# Mutational Analysis of a Minibinder Against an Archaeal Peroxiredoxin

The target, an archaeal thioredoxin-dependent peroxiredoxin, has the sequence: MKIVRQSRDNYFQTRIRHTNMVQVGDTAPDFTLTGTQGDEVREFSLSAFAAGRPAMLVFYVYDFSPVCADQMCELNDMEMLTFNDEIAVLGISPDGPYSHQQFIDRNNLSYPLLTDEEKQVYDQYEMLEETTAGKRNQKRGIVLLDADRTVRYRWVADDNWASWDMEPLNEAYEISQELGSPNK

The starting design, a 64-residue minibinder, has the sequence: MRELTLEEAKRLADDPEEFERFAREVFEDRRAMGAYAGMPDYTLDDFVRVEGVDLLEQARRRRQ

Backbone model:
Amino acid sequence: MKIVRQSRDNYFQTRIRHTNMVQVGDTAPDFTLTGTQGDEVREFSLSAFAAGRPAMLVFYVYDFSPVCADQMCELNDMEMLTFNDEIAVLGISPDGPYSHQQFIDRNNLSYPLLTDEEKQVYDQYEMLEETTAGKRNQKRGIVLLDADRTVRYRWVADDNWASWDMEPLNEAYEISQELGSPNK
Amino acid sequence: MRELTLEEAKRLADDPEEFERFAREVFEDRRAMGAYAGMPDYTLDDFVRVEGVDLLEQARRRRQ
Repeated sequence: MKIVRQSRDNYFQTRIRHTNMVQVGDTAPDFTLTGTQGDEVREFSLSAFAAGRPAMLVFYVYDFSPVCADQMCELNDMEMLTFNDEIAVLGISPDGPYSHQQFIDRNNLSYPLLTDEEKQVYDQYEMLEETTAGKRNQKRGIVLLDADRTVRYRWVADDNWASWDMEPLNEAYEISQELGSPNK
Repeated sequence: MRELTLEEAKRLADDPEEFERFAREVFEDRRAMGAYAGMPDYTLDDFVRVEGVDLLEQARRRRQ
């Protein structure tokens, strides 16, 4: 976080802004979360797992929720058929590693699922929405990062429970293909 | 990875009644959010079958 000394008017505007900016063009925070790829539970560091590749972070609400299952299964089809290990894919939800293992097993998912039980990474990535009752609920969303952890694509669902739509995944994929070209 | 019924999870818990209250609270909060829309037959027992090991661990941490 960076705090900038400013005039009275600039100070007011700075106090409105978030300390963690995750919009296209920003550098996204690194993080480490417990997770699994189906076998053992271990820690996953975003930067270490990405290993210099672009990273696609896919935030969802809960394992076994039907809309989220549709989303994560469609992501798996794309990962298997098109990404071919050129894009690091990570799924993120508040569910624990045991639930993740079951979800991976039942849906044959091929990418890791990470546990953000306290929703800290959701918060850092601006993937929380406050309800009228004052609760902070996680959102479905996609963030595409390049090799330098710069945000190149961001999508957040308007309605978590609307039927899954492939368009945000396709858009993120198309942008990721542009990142792979050295002349771009 | 082995599923746990609600009764099996309670037998593994330090306090079975406290565990069930905790599990039900979590389940009902998720249900109220809309997570299980389209699954009217999804029960607390179904939830515990996939979340039970994690719920036991969470319950133990709360007692610390």

The site on the target is formed mainly by loops and helices. It presents the aromatic residues Y62, F64, Y98 and W161, the acidic residues D63, D95 and E117, and a helical stretch bearing S99, Q102 and R106. The binder meets it with its N-terminal loop, helix 2, the loop that follows, and helix 3.

All structures and binding changes described here are computational predictions, and none has been confirmed by measurement. Each variant is built on, and compared with, the working design, meaning the best design up to that point.

## 1. D29E

Carrying D29E, the binder is predicted to bind far worse than the working design. D29, in helix 2, only grazes target K135, and with glutamate in its place the binder cannot be positioned reliably. The mutation keeps the charge and adds a single methylene, so this marginal contact does not explain so large a loss. D29 is retained.

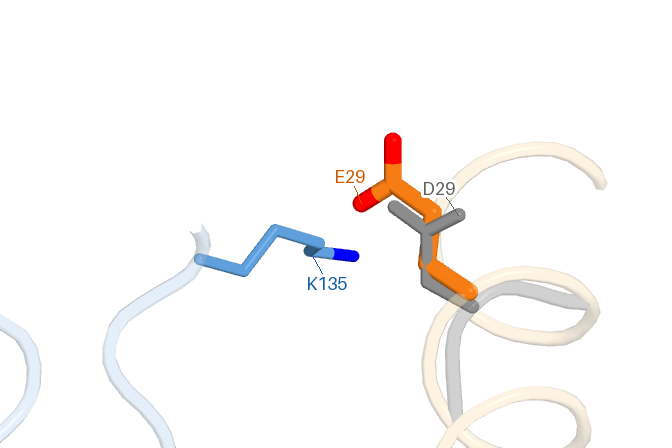
D29E near target K135, with the variant laid onto the earlier pose, the old side chain in gray, the new one in orange and the target residue in blue. These views use one predicted model apiece and draw its polar contacts as dashes; the discussion ignores those that don't recur across predictions.

## 2. E3V

E3V is a probable impairment to modelled binding. In the N-terminal loop, E3 forms a salt bridge with target R106 and a backbone hydrogen bond to target Y98. Valine merely brushes target Q102, and the backbone bond between binder R2 and Y98 also disappears. Removing the charge pair probably loosens this end of the binder, and the mutation is dropped.

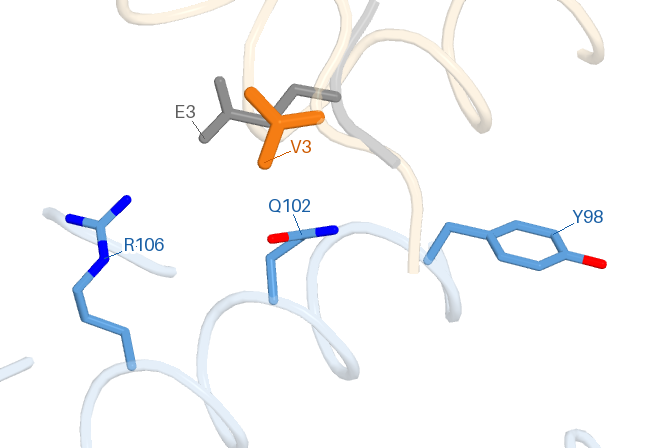
E3V with target Y98, Q102 and R106.

## 3. M33E and R49K

M33E and R49K, when placed in the working design, shift predicted binding favorably. M33, in helix 2, rests against target Y62, N137 and W161. Glutamate preserves the packing against Y62 and a backbone hydrogen bond to W161, and adds a hydrogen bond to Y62, whose hydroxyl is a natural partner for a carboxylate. In helix 3, R49 has a faint contact with target Y98, while lysine finds no stable partner.

The new hydrogen bond is a plausible source of the gain, but neither mutation is tested alone. Both enter the working design.

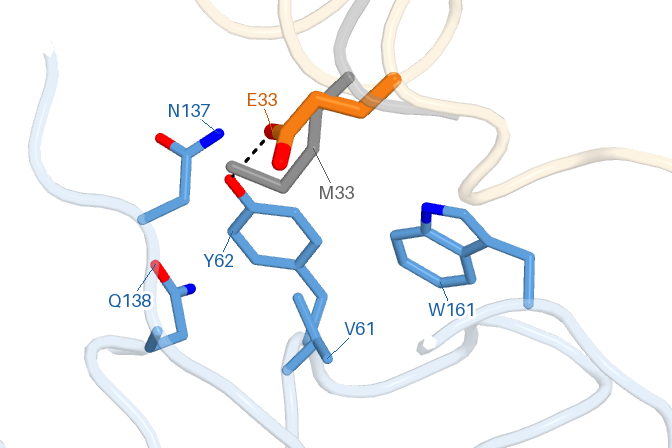
M33E with target V61, Y62, N137, Q138 and W161.

## 4. G34W and V53D

With G34W and V53D, the binder is expected to bind far worse than the working design. G34 lies in the loop after helix 2, just within reach of target W161, and V53 in helix 3 leans on target Y98. The variant yields no dependable model of the complex. Tryptophan may crowd the loop, and aspartate would put a charge against an aromatic ring, so either could be responsible. Neither is kept.

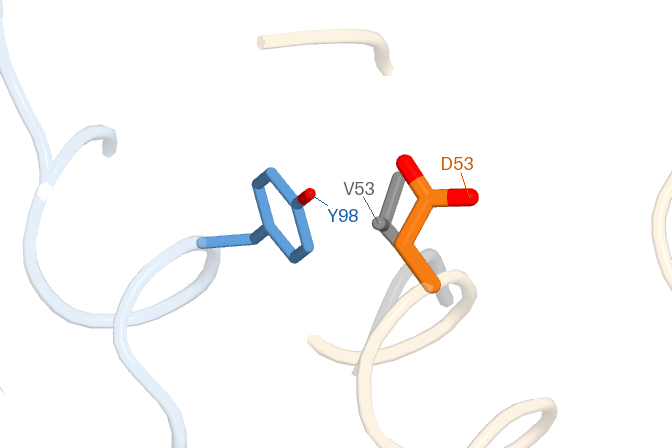
V53D with target Y98.

## 5. R30Y

The computed effect of R30Y is a large impairment. R30, in helix 2, lies against target Y62 and forms a salt bridge with target D95. Tyrosine maintains the Y62 contact but has no positive charge to offer D95, and a new contact between binder M1 and target Y98 does not compensate. Packing alone appears insufficient here, and R30 stays.

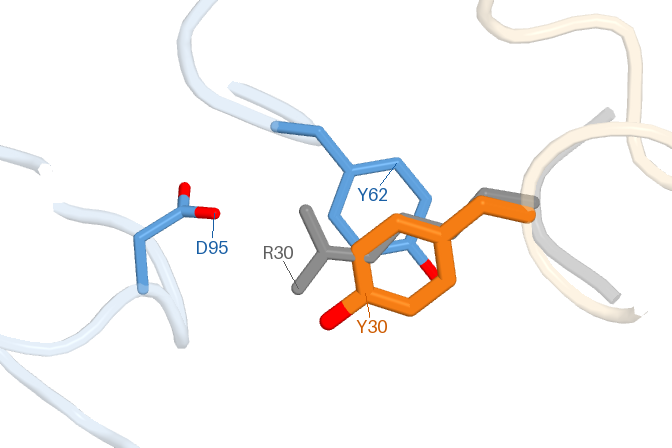
R30Y with target Y62 and D95.

## 6. R2V

Introduced into the working design, R2V leaves predicted binding about where it was. R2, in the N-terminal loop, currently lies against target Y98, whereas valine only skims target Q102. Meanwhile, binder M1 gains a contact with target Q101, and binder K49 a backbone hydrogen bond to Q102. These small changes may cancel out. The mutation is not adopted.

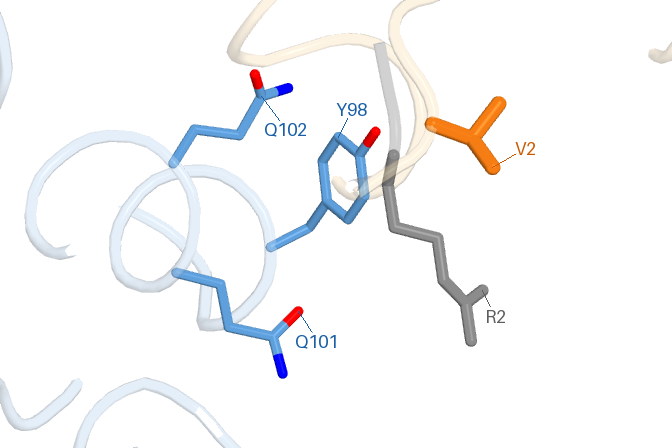
R2V with target Y98, Q101 and Q102.

## 7. D54V and E57F

Bearing D54V and E57F, both in helix 3, the binder is predicted to bind far worse than the working design. D54 sits against target G96 and Y98 and hydrogen-bonds to the backbone of target Y98 and S99. Valine cannot make these side-chain bonds and instead contacts target F64 and S99. E57 has no lasting partner, while phenylalanine gains packing and a backbone hydrogen bond with Y98.

The binder also shifts on the target. Its E51 meets F64, but its R30 loses the salt bridge to target D95, and its A35 loses contact with target Y62 and S65. Removing the D54 bonds may cause this displacement, although the pair does not isolate that effect. Both mutations are discarded.

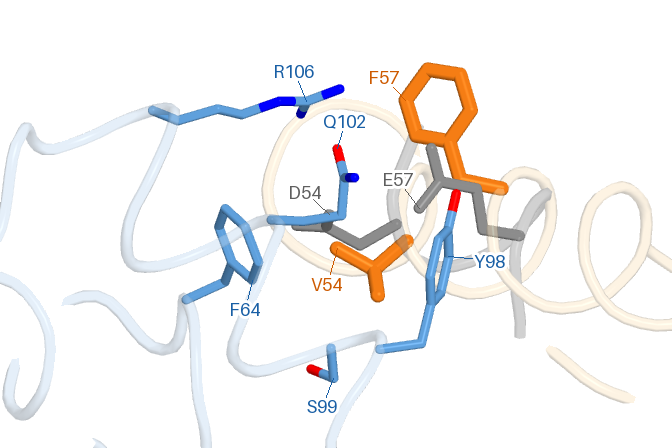
D54V and E57F with target F64, Y98, S99, Q102 and R106, with the old binder laid onto the new pose.

## 8. E57I

E57I is a probable improvement in modelled binding. Where glutamate makes no persistent contact, isoleucine reaches from helix 3 to target Y98, and binder R2 gains a backbone hydrogen bond to target Q102. The nonpolar side chain likely extends the cover that binder V53 gives the tyrosine ring. Since position 57 accepts a hydrophobic residue, D54V becomes the stronger suspect in variant 7, though phenylalanine may also be too bulky. E57I joins the working design.

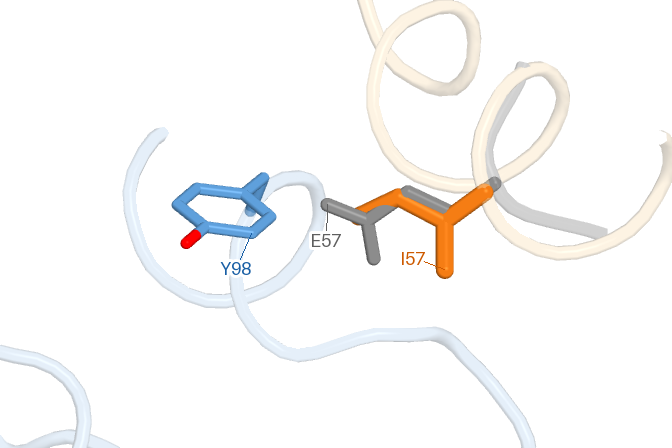
E57I with target Y98.

## 9. G34I and D54E

G34I and D54E, placed together in the working design, shift predicted binding very unfavorably. Loop residue G34 lightly touches target W161, and D54 in helix 3 bonds to the backbone of target Y98 and S99; after mutation, no reliable binding arrangement emerges. Glutamate keeps the charge but may overshoot that backbone, while branched isoleucine may strain the loop. The two effects cannot be separated, and neither mutation is retained.

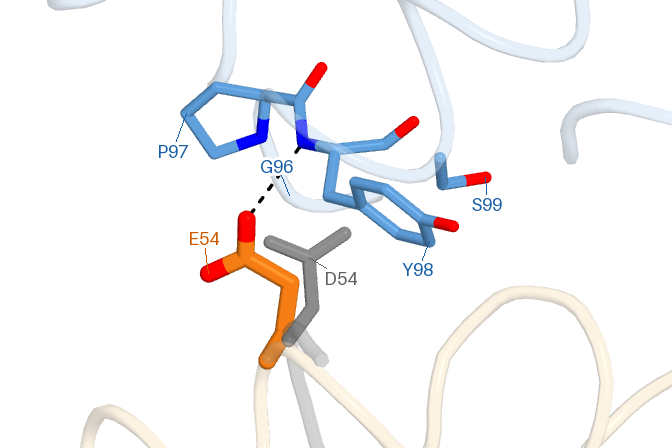
D54E with target G96, P97, Y98 and S99.

## 10. V50I

Carrying V50I, the binder is expected to bind worse than the working design. V50, in helix 3, fits against target F64 and Q102. Isoleucine still meets F64 but exchanges the Q102 packing for a backbone hydrogen bond, while binder E33 gains packing against target W161. The contacts give no clear reason for the loss, though the space may simply suit the smaller side chain. V50 remains.

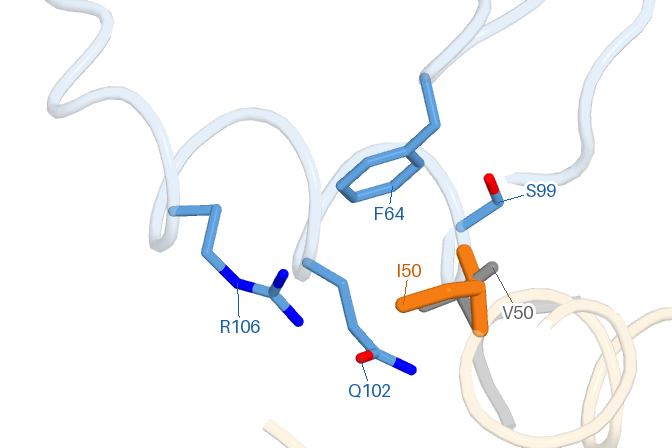
V50I with target F64, S99, Q102 and R106.

## 11. D54I

For D54I, the prediction is a severe impairment. The isoleucine side chain cannot reproduce the hydrogen bonds from helix 3 to the backbone of target Y98 and S99, and the binder's placement becomes uncertain. Those target residues lie near the start of a helix, where exposed backbone amides commonly favor a short acceptor such as aspartate. This single mutation isolates the importance of D54 and agrees with variants 7 and 9. The aspartate is kept.

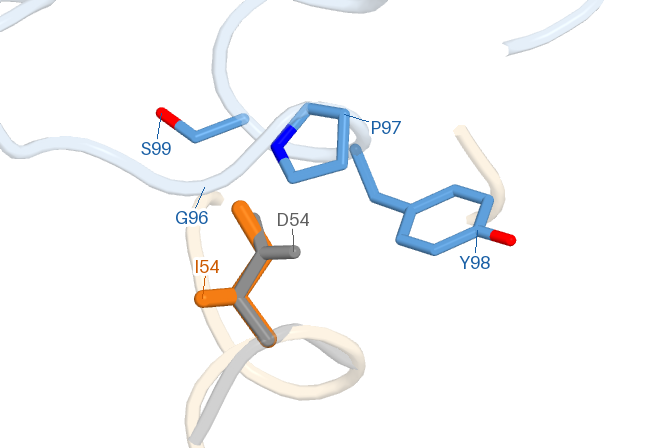
D54I with target G96, P97, Y98 and S99, with the variant laid onto the earlier pose.

## 12. R30L and E51S

Adding R30L and E51S to the working design moves computed binding sharply for the worse. In helix 2, leucine retains contact with target Y62 but forfeits the salt bridge to target D95. In helix 3, serine removes the negative charge that E51 holds near target D63 and D95, but reduces a hydrogen bond with target S99 to a glancing contact. Binder R2 also loses its backbone bond to target Q102.

The parallel with R30Y implicates the salt bridge, although the separate effect of E51S is unknown. Both mutations are set aside.

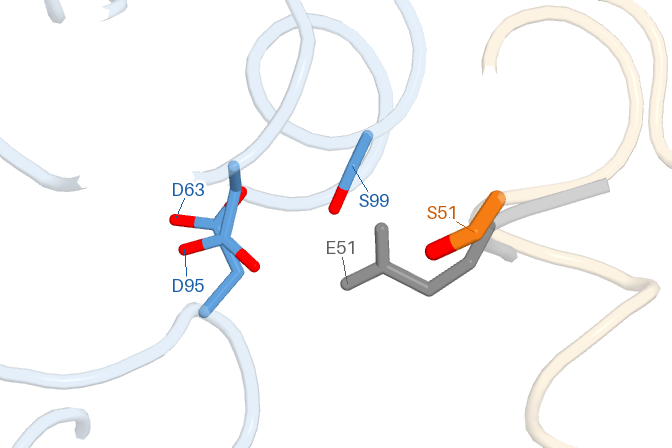
E51S with target D63, D95 and S99.

## 13. G34A

With G34A, the binder is predicted to bind worse than the working design. Alanine makes fuller contact with target W161 than glycine does, and binder Y36 settles against target S65, so the contacts do not account for the decline. The loop may need a backbone conformation that glycine adopts most easily, which would also fit the paired variants containing G34W and G34I. G34 stays.

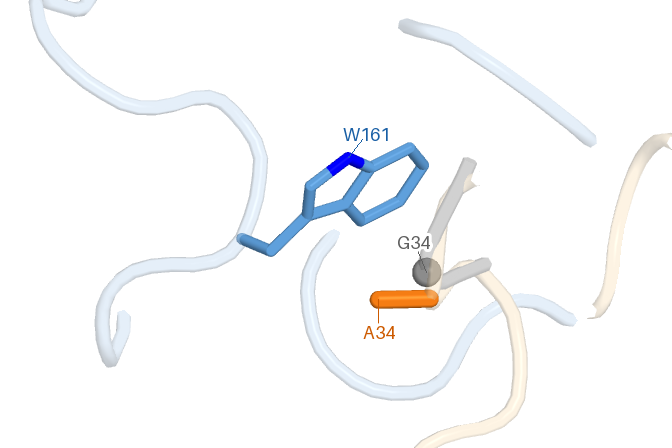
G34A with target W161.

## 14. Y36F

Y36F is a probable setback for computed binding. Y36, in the loop after helix 2, makes only slight contact with target P66, and phenylalanine has no consistent contact at all. So small a difference explains little, although the hydroxyl may help to position or solvate the loop. The tyrosine is retained.

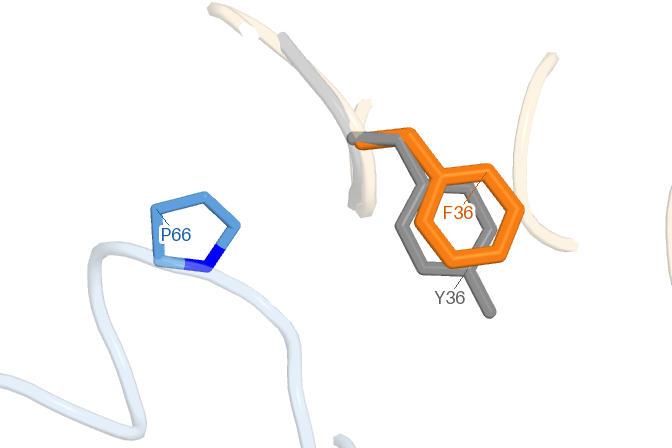
Y36F with target P66.

## 15. R2Q

R2Q, when placed in the working design, leaves predicted binding essentially unchanged. The backbone hydrogen bond from R2 to target Q102 gives way to a marginal contact with the same residue. Together with R2V, this suggests that the side chain at this N-terminal position contributes little. The working design keeps R2.

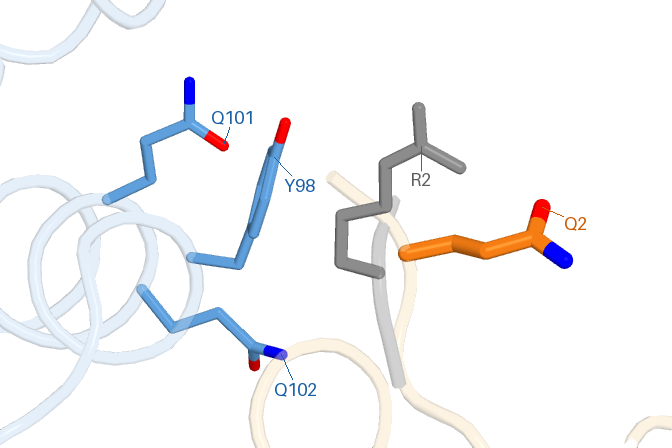
R2Q with target Y98, Q101 and Q102.

## 16. E51H

Carrying E51H, the binder is predicted to bind better than the working design. E51, in helix 3, hydrogen-bonds to target S99 but places a carboxylate near target D63 and D95. Histidine keeps a hydrogen bond to S99 and also rests its side chain against that residue. Elsewhere, binder E33 and Y36 gain packing against target W161 and S65, respectively. The benefit probably comes from relieving charge repulsion while preserving the polar contact. E51H is carried forward.

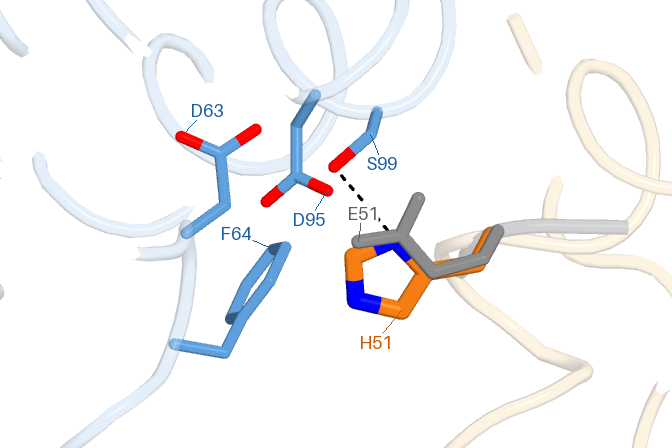
E51H with target D63, F64, D95 and S99.

## The final design and the preferences of the site

The best design overall combines M33E, R49K, E51H and E57I: MRELTLEEAKRLADDPEEFERFAREVFEDRRAEGAYAGMPDYTLDDFVKVHGVDLLIQARRRRQ

It is predicted to bind far better than the starting design, and its interface is modelled with confidence.

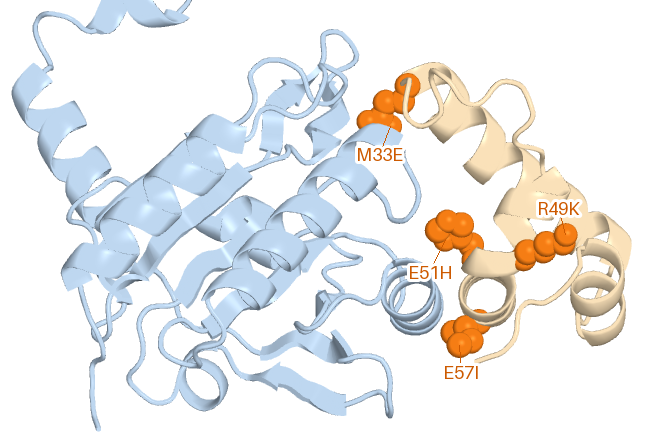
The final complex, with the target in pale blue, the binder in pale orange and the side chains that differ from the start as orange spheres.

The predictions favor a binder anchored by well-matched polar groups. The strongest evidence supports aspartate at position 54, facing the backbone of target Y98 and S99, and arginine at position 30, paired with target D95. Glutamate is preferred at position 3, opposite target R106. Near the acidic target residues D63 and D95, position 51 does better with histidine, which hydrogen-bonds to target S99 without a negative charge. Glutamate at position 33 appears to suit target Y62, although its benefit is seen only together with R49K.

Around these anchors, the predictions favor modest hydrophobic side chains against the target's aromatic rings: valine at position 50 for F64, and isoleucine at 57, probably with valine at 53, for Y98. The binder's central loop fares best with G34 and Y36, whereas position 2 tolerates both substitutions tried. The changes to avoid are removing the salt bridges at positions 3 and 30, replacing D54, and adding bulk at positions 34 or 50. Even conservative mutations call for caution, since D29E, V50I and Y36F each weaken predicted binding.